The target is an integrase arm-type DNA-binding domain-containing protein from Gammaproteobacteria.

Target sequence: MEKRFKFTTTKIASLPPNDPDSRSTEAEYSCSELSGFKILVGKNGRKKWLVRYTLNGKKGSASLGIFPALLRNSMEL

Starting nanobody (VHH), numbered sequentially along the chain: QLQLVESGGGLVQAGGSMRLSCAASGFAFIVYSGWHRQAPGKQRELVAKIFVGRPSYDDSVKGRFTISRDNTKNTVYLQMNSLKVEDTAVYYCAAFAITDDDPGWYWGQGTQVTVSS

Structure prediction before any mutation:
Amino acid sequence: MEKRFKFTTTKIASLPPNDPDSRSTEAEYSCSELSGFKILVGKNGRKKWLVRYTLNGKKGSASLGIFPALLRNSMEL
Amino acid sequence: QLQLVESGGGLVQAGGSMRLSCAASGFAFIVYSGWHRQAPGKQRELVAKIFVGRPSYDDSVKGRFTISRDNTKNTVYLQMNSLKVEDTAVYYCAAFAITDDDPGWYWGQGTQVTVSS
Repeated sequence: MEKRFKFTTTKIASLPPNDPDSRSTEAEYSCSELSGFKILVGKNGRKKWLVRYTLNGKKGSASLGIFPALLRNSMEL
Repeated sequence: QLQLVESGGGLVQAGGSMRLSCAASGFAFIVYSGWHRQAPGKQRELVAKIFVGRPSYDDSVKGRFTISRDNTKNTVYLQMNSLKVEDTAVYYCAAFAITDDDPGWYWGQGTQVTVSS
């Protein structure tokens, strides 16, 4: 499965649950159109929007909500 | 769908100030807001952005330009101080947003900024 791709609702919905034997809780996929914009997929198949960023040389992240539910509400950063 | 409309451009003398506005309308979750510019004969370049609430700037405008956002008006601003002739360009508002459709880029139509000596 490609880990960096153009995000579409159809492709995100089709992402498999994370491997239950993985050391990582979630599989991370990167949006090809916006650096730092991610979708994370848990072992139960739950998908969440996340952004990763660097501020003053230090890395951080912010969860934006659960896919697809965020698409039903207007919300701004 | 998201629509972006720029305003505030025009003619200003070098050393002067100008504030651009970008009003957003529609149903969207905006992940990235930014200002880009294109001078005649040049490629479009990023000027300033807000990503995850954090502003950042091209080196050519640091200390002179300030990007800000008013969420109650769904508007992004670019305050431009100490303007130089080299700042002359069409300024475009850009956003990356989650909408009722696929996530994607949205652009305004542009506003002309002309800095005279």

Every structure and binding outcome below is a computational prediction rather than a measurement.

The first mutant is F27I in CDR1, where the phenylalanine rests against target R72. Carrying F27I, the modelled complex appears more stable than the starting one, so this becomes the working design. The isoleucine only grazes target L71 and N73. A smaller side chain may sit more easily beside this target loop, but the contacts alone don't explain the gain.

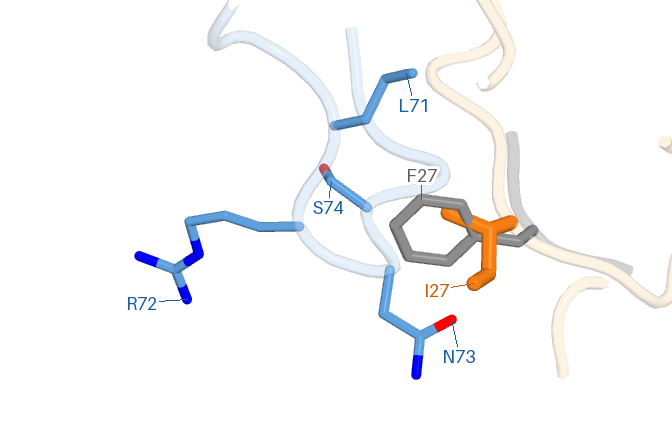
F27I beside target L71, R72, N73 and S74, with the old side chain in gray, the new one in orange and target residues in blue. Dashes in these pictures mark polar contacts in a single prediction; the description keeps to bonds found in a majority of the models.

F51L+R54I changes two CDR2 residues. Binder F51 lies against target L34 and V51, while binder R54 hydrogen-bonds to target Y53 and touches both Y53 and L55. With F51L+R54I in place, predicted binding rises, and both mutations are kept. The leucine retains target V51 and the isoleucine retains target Y53, while binder V31 and V52 pick up target L64 and A62, respectively. Compact aliphatic side chains plausibly settle better on these largely hydrophobic strand residues, though neither mutation can be credited alone.

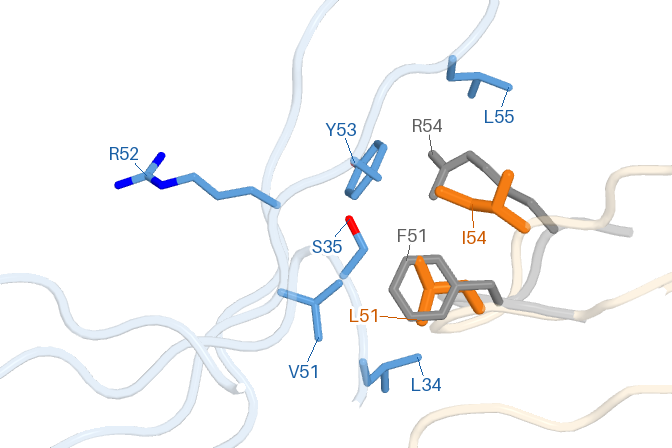
F51L+R54I, with target L34, V51, Y53 and L55 among the residues shown.

F96Y adds a hydroxyl to a CDR3 ring that sits against target E33, L34 and F37. Compared with the working design, F96Y produces looser predicted binding, so F96 stays. The tyrosine keeps all those partners, reaches target C31 and hydrogen-bonds to target E33. Burying a hydroxyl means stripping water from it, and the new bond may not repay that cost.

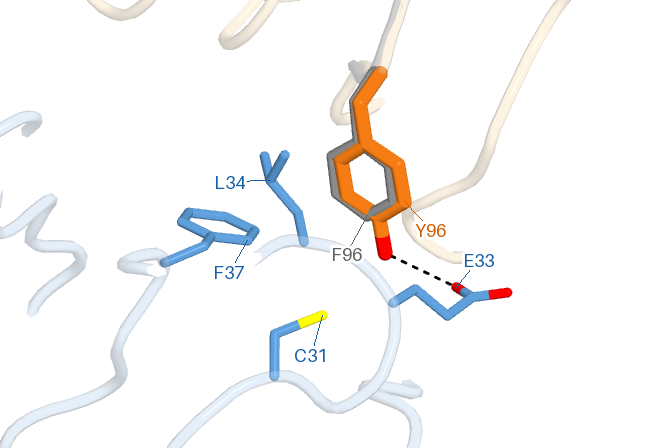
F96Y among target C31, E33, L34 and F37.

I30D+I98V alters binder I30 in CDR1, which contacts target M75, and binder I98 in CDR3, which contacts target F37 and W49. Per the model, binding moves sharply downward from the working design, and the pair is dropped. The aspartate just brushes target L64, and the valine keeps only target W49. The nanobody shifts: CDR2 gains contacts with target L55 and L64, but binder F29 and V31 lose target L64, and V31 also loses target L34. Either the new charge or the shorter side chain could be responsible.

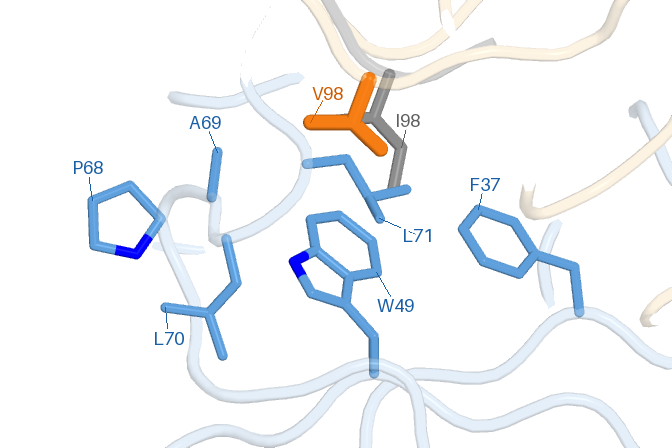
The I98V half of the pair, with target F37, W49 and P68 through L71.

D100I replaces a CDR3 aspartate that has no stable contact with the target. What this does to predicted binding is essentially nothing, and the working design keeps D100. The isoleucine only skims target L71, probably burying too little surface to matter.

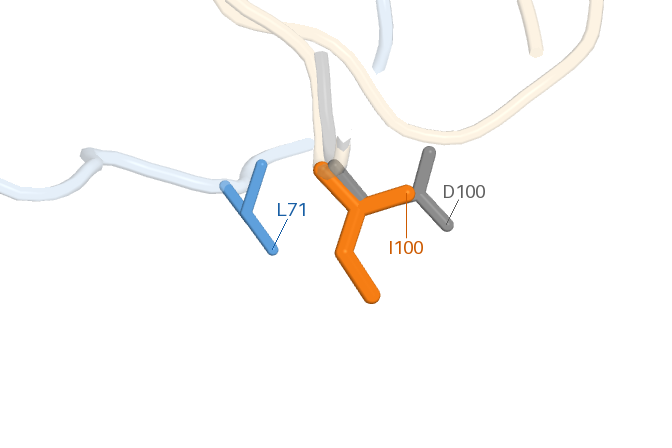
D100I and target L71.

F96L swaps the CDR3 ring lying on target E33, L34 and F37 for a branched aliphatic side chain. Carrying F96L, the modelled complex appears far less stable than the working design, and the mutation is discarded. No reliable pose emerges, so there are no new contacts to interpret. Since tyrosine also falls short, the site seems to favor a side chain that is both aromatic and nonpolar.

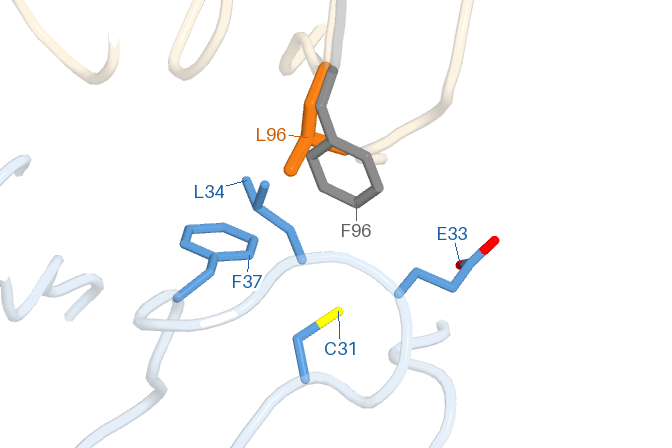
F96L laid onto the earlier design's pose, with target C31, E33, L34 and F37.

G26Y puts a large ring at a CDR1 glycine that makes no consistent target contact. With G26Y in place, predicted binding falls steeply, so the glycine stays. The tyrosine finds no steady partner either, while binder I30 and framework N74 both lose target M75. Glycine allows backbone angles that other residues resist, so the mutation may reshape CDR1 and disturb its neighbors.

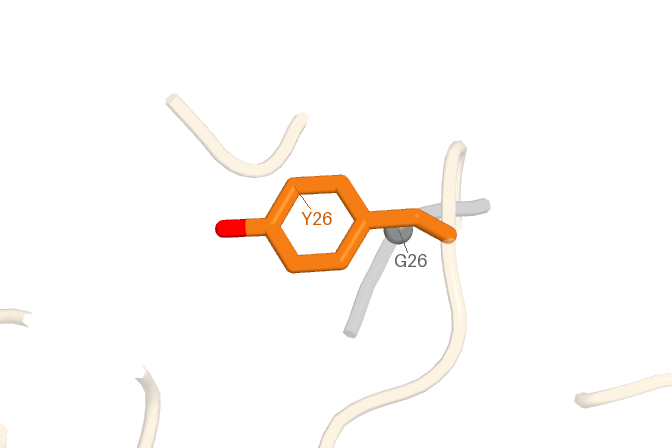
G26Y, with no target residue near enough to draw.

I30Y enlarges the CDR1 residue that leans on target M75. Compared with the working design, it produces much looser predicted binding and is not kept. The tyrosine lies against target S74 instead, and the pose changes. Binder A28, I98 and P103 gain contacts, but binder F29 loses target L64 and binder V31 loses target L34 and F37. The ring may be too bulky to fit without pulling CDR1 off that hydrophobic patch.

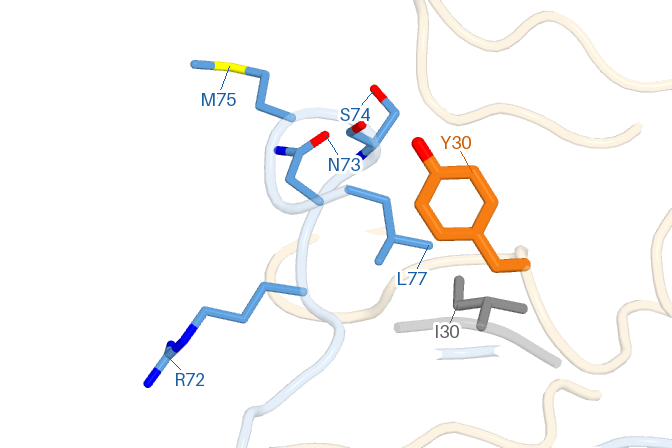
I30Y with target R72 through M75 and L77, the old binder laid onto the new pose.

D101Y changes a CDR3 aspartate that only grazes target T9. Per the model, binding moves neither up nor down, and the working design is unchanged. The tyrosine makes the same glancing contact, which suggests that this position is too peripheral for either charge or ring to count for much.

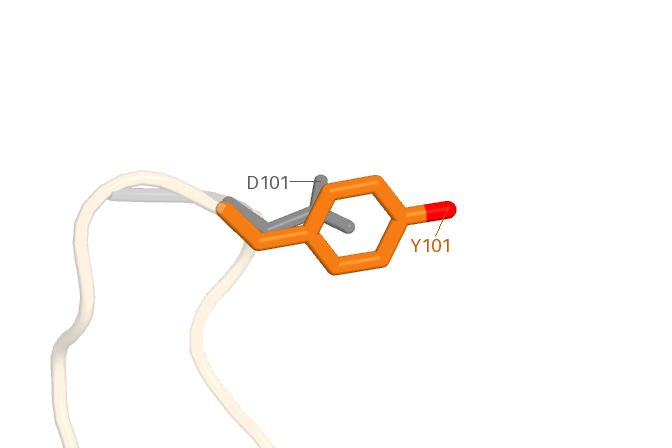
D101Y, with no target residue within drawing range.

P103I replaces the CDR3 proline nestled against target F7 and W49. Its effect on predicted binding is essentially nil, so the working design keeps the proline. The isoleucine holds both aromatics and adds target T8, the backbone of binder G26 bonds to target N73, and binder F96 reaches target C31. However, binder D102 loses its contact with target T8 and its hydrogen bonds to target T9. The gains and losses may simply cancel.

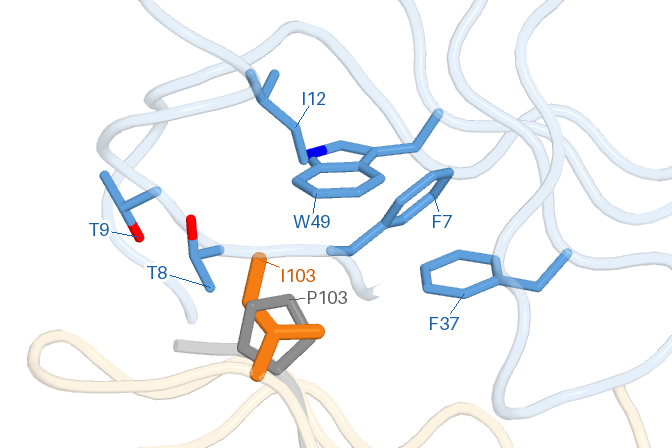
P103I with target F7, T8, T9, I12, F37 and W49.

T99R brings a long, positively charged side chain to a CDR3 position with no lasting target contact. Carrying T99R, the modelled complex appears far less stable than the working design, and T99 is retained. The arginine barely reaches target L71, and binder N74 loses target M75. These small changes don't account for so large a drop.

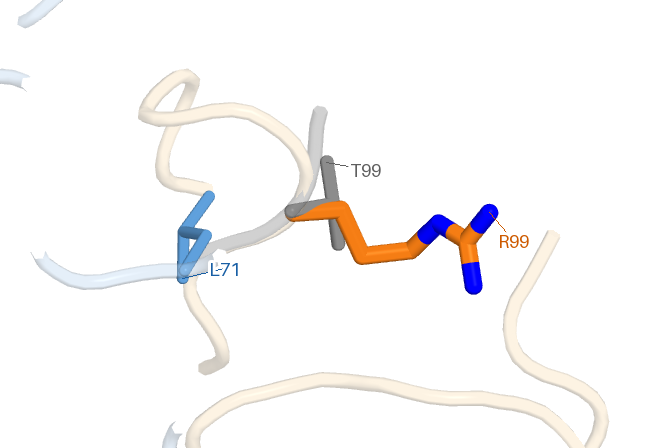
T99R and target L71.

V31D+D102E involves two loops. In CDR1, V31 sits against target L34, F37 and L64. In CDR3, D102 touches target T8 and hydrogen-bonds to both the backbone and side chain of target T9. With the pair in place, predicted binding falls a long way, and neither is carried forward. The mutant has no dependable pose. A carboxylate in a hydrophobic patch is the likelier culprit, but the longer glutamate could also spoil the bonds to target T9, and the two effects can't be separated.

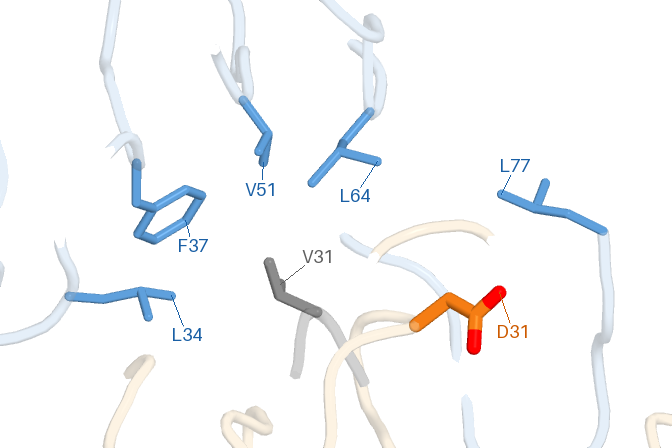
The V31D half of the pair, with target L34, F37, V51, L64 and L77.

I30D now comes alone, replacing the CDR1 isoleucine that contacts target M75. Compared with the working design, it produces much looser predicted binding and is set aside. The aspartate still touches target M75, but the nanobody shifts, and binder F29 and V31 lose the same contacts as in I30D+I98V. So I30D is enough for a large loss, and the effect of I98V remains unknown. Taken with I30Y, this suggests that position 30 needs a moderately sized hydrophobic residue to keep CDR1 seated.

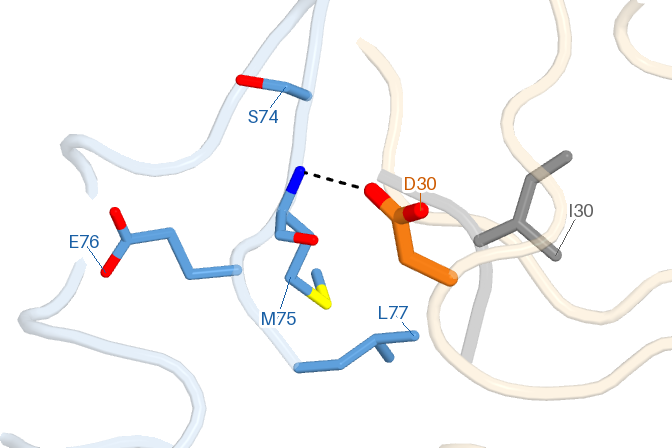
I30D beside target S74, M75, E76 and L77.

S33I replaces a small polar CDR1 residue that has no regular partner on the target. Per the model, binding moves upward, and S33I joins F27I+F51L+R54I in the working design. The isoleucine has no steady target contact either. Instead, binder I27 now rests against target L71 and N73, and binder A28 forms a backbone-to-backbone hydrogen bond with target E76. The benefit looks indirect, perhaps because the β-branched side chain supports a CDR1 shape that suits the target's C-terminal loop.

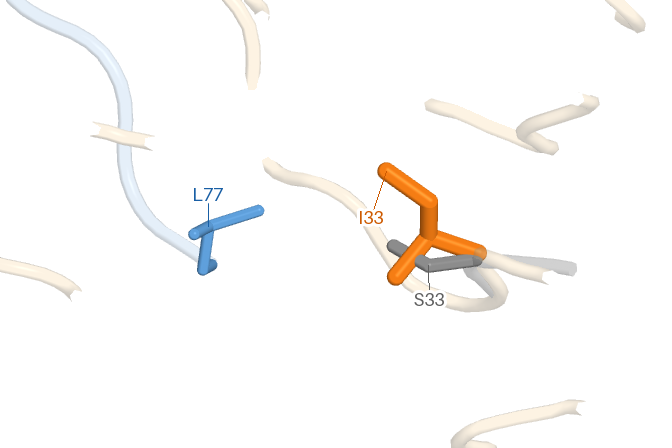
S33I and target L77.

Y32W+I33P changes adjacent CDR1 residues: Y32 lies on target L34, while I33 has no stable target contact. What this mutant does to predicted binding is reduce it greatly, so the working design stands. The tryptophan still meets target L34 and the proline grazes target L77, but binder L2 and A24 lose target M75, and binder I27 lets go of target N73. Proline restricts the backbone and lacks an amide hydrogen, so it may distort CDR1, although the larger ring could share the blame.

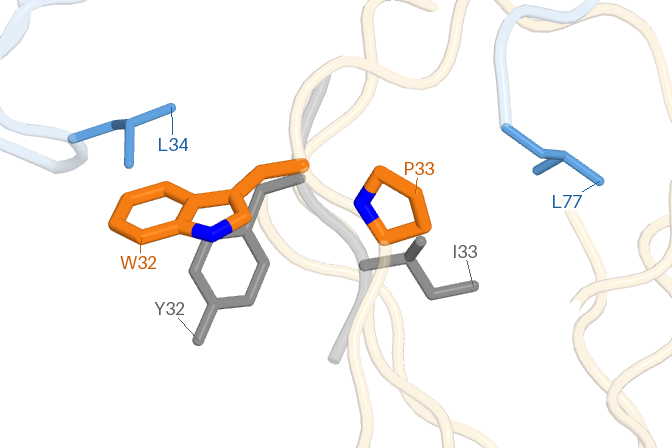
Y32W+I33P with target L34 and L77.

P103S+W105V alters two CDR3 residues. P103 contacts target F7 and W49, while W105 lies across target E33 and L34 and hydrogen-bonds to the E33 backbone. Carrying both mutations, the modelled complex appears far less stable than the working design, and neither is kept. The serine bonds to the backbone of target F7, but the valine has no steady contact. The nanobody repositions, making some new contacts while binder L2, I27 and A28 lose their hold on target M75, N73 and E76. Losing the broad indole surface and its hydrogen bond is a plausible cause, though the missing proline may matter too.

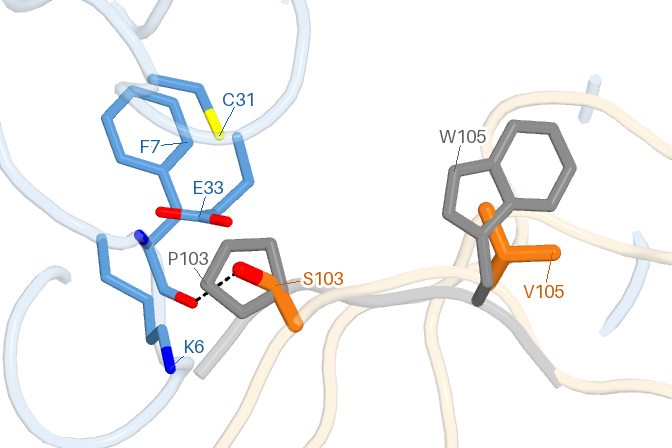
P103S+W105V with target K6, F7, C31 and E33, the old binder laid onto the new pose.

F96Y returns, this time on the background containing S33I, where the phenylalanine still contacts target E33, L34 and F37. With F96Y in place, predicted binding falls, and the working design keeps F96. The tyrosine again adds target C31 and a hydrogen bond to target E33. The same result on two backgrounds supports the idea that the hydroxyl costs more here than it returns.

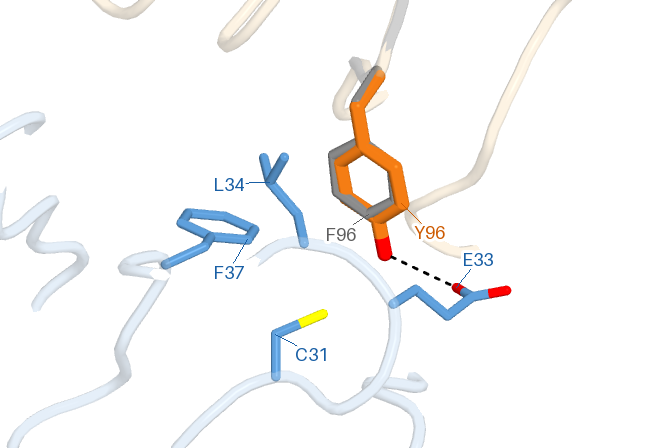
F96Y on the S33I background, with target C31, E33, L34 and F37.

The best design of the series is F27I+S33I+F51L+R54I, which has a confidently modelled interface and is predicted to bind far better than the starting nanobody.

Final sequence: QLQLVESGGGLVQAGGSMRLSCAASGIAFIVYIGWHRQAPGKQRELVAKILVGIPSYDDSVKGRFTISRDNTKNTVYLQMNSLKVEDTAVYYCAAFAITDDDPGWYWGQGTQVTVSS

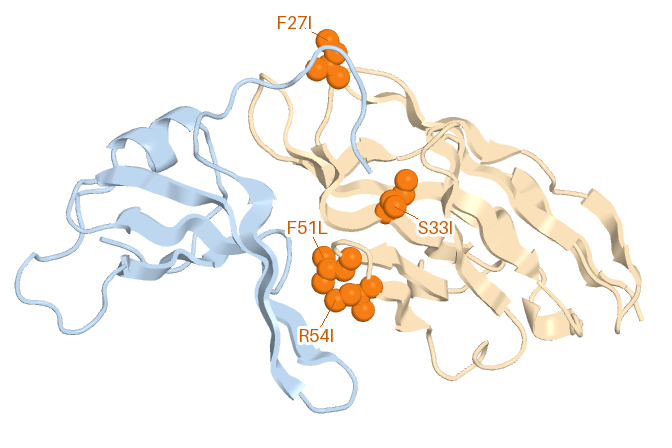
The whole final complex, with the target in pale blue, the binder in pale orange and the side chains that differ from the start as orange spheres.

Overall, the predictions favor a binder that covers the hydrophobic surface around target L34, F37, W49 and L64 with well-fitted nonpolar side chains. In CDR3, that means phenylalanine at 96 over tyrosine or leucine, supported by I98 and W105. Binder position 103 accepts proline or isoleucine against target F7 and W49, and binder D102 supplies hydrogen bonds to target T9. In CDR2, the aliphatic set L51, V52 and I54 suits the strands carrying target V51, Y53, L55 and A62. Binder positions 31, 32, 51, 54, 98, 102 and 105 change only in pairs, so their individual preferences are less certain.

In CDR1, the favored arrangement keeps F29, V31 and Y32 on the hydrophobic surface, with I30 against target M75 and L77. Binder I27 meets target L71 and N73, and the backbones of binder A28 and I30 bond to the backbone of target E76. Glycine at 26 and isoleucine at 33 seem to help without steady contacts of their own.

The predictions argue against aspartate or tyrosine at binder position 30, tyrosine at 26 and arginine at 99, and more tentatively against a charge at 31, proline at 33 or a small residue at 105. Extra hydrophobic bulk at 100 or 101 brings no predicted benefit. A new contact is also a poor guide by itself, since several mutants gain one and still rank lower, often while CDR1 loses part of its grip.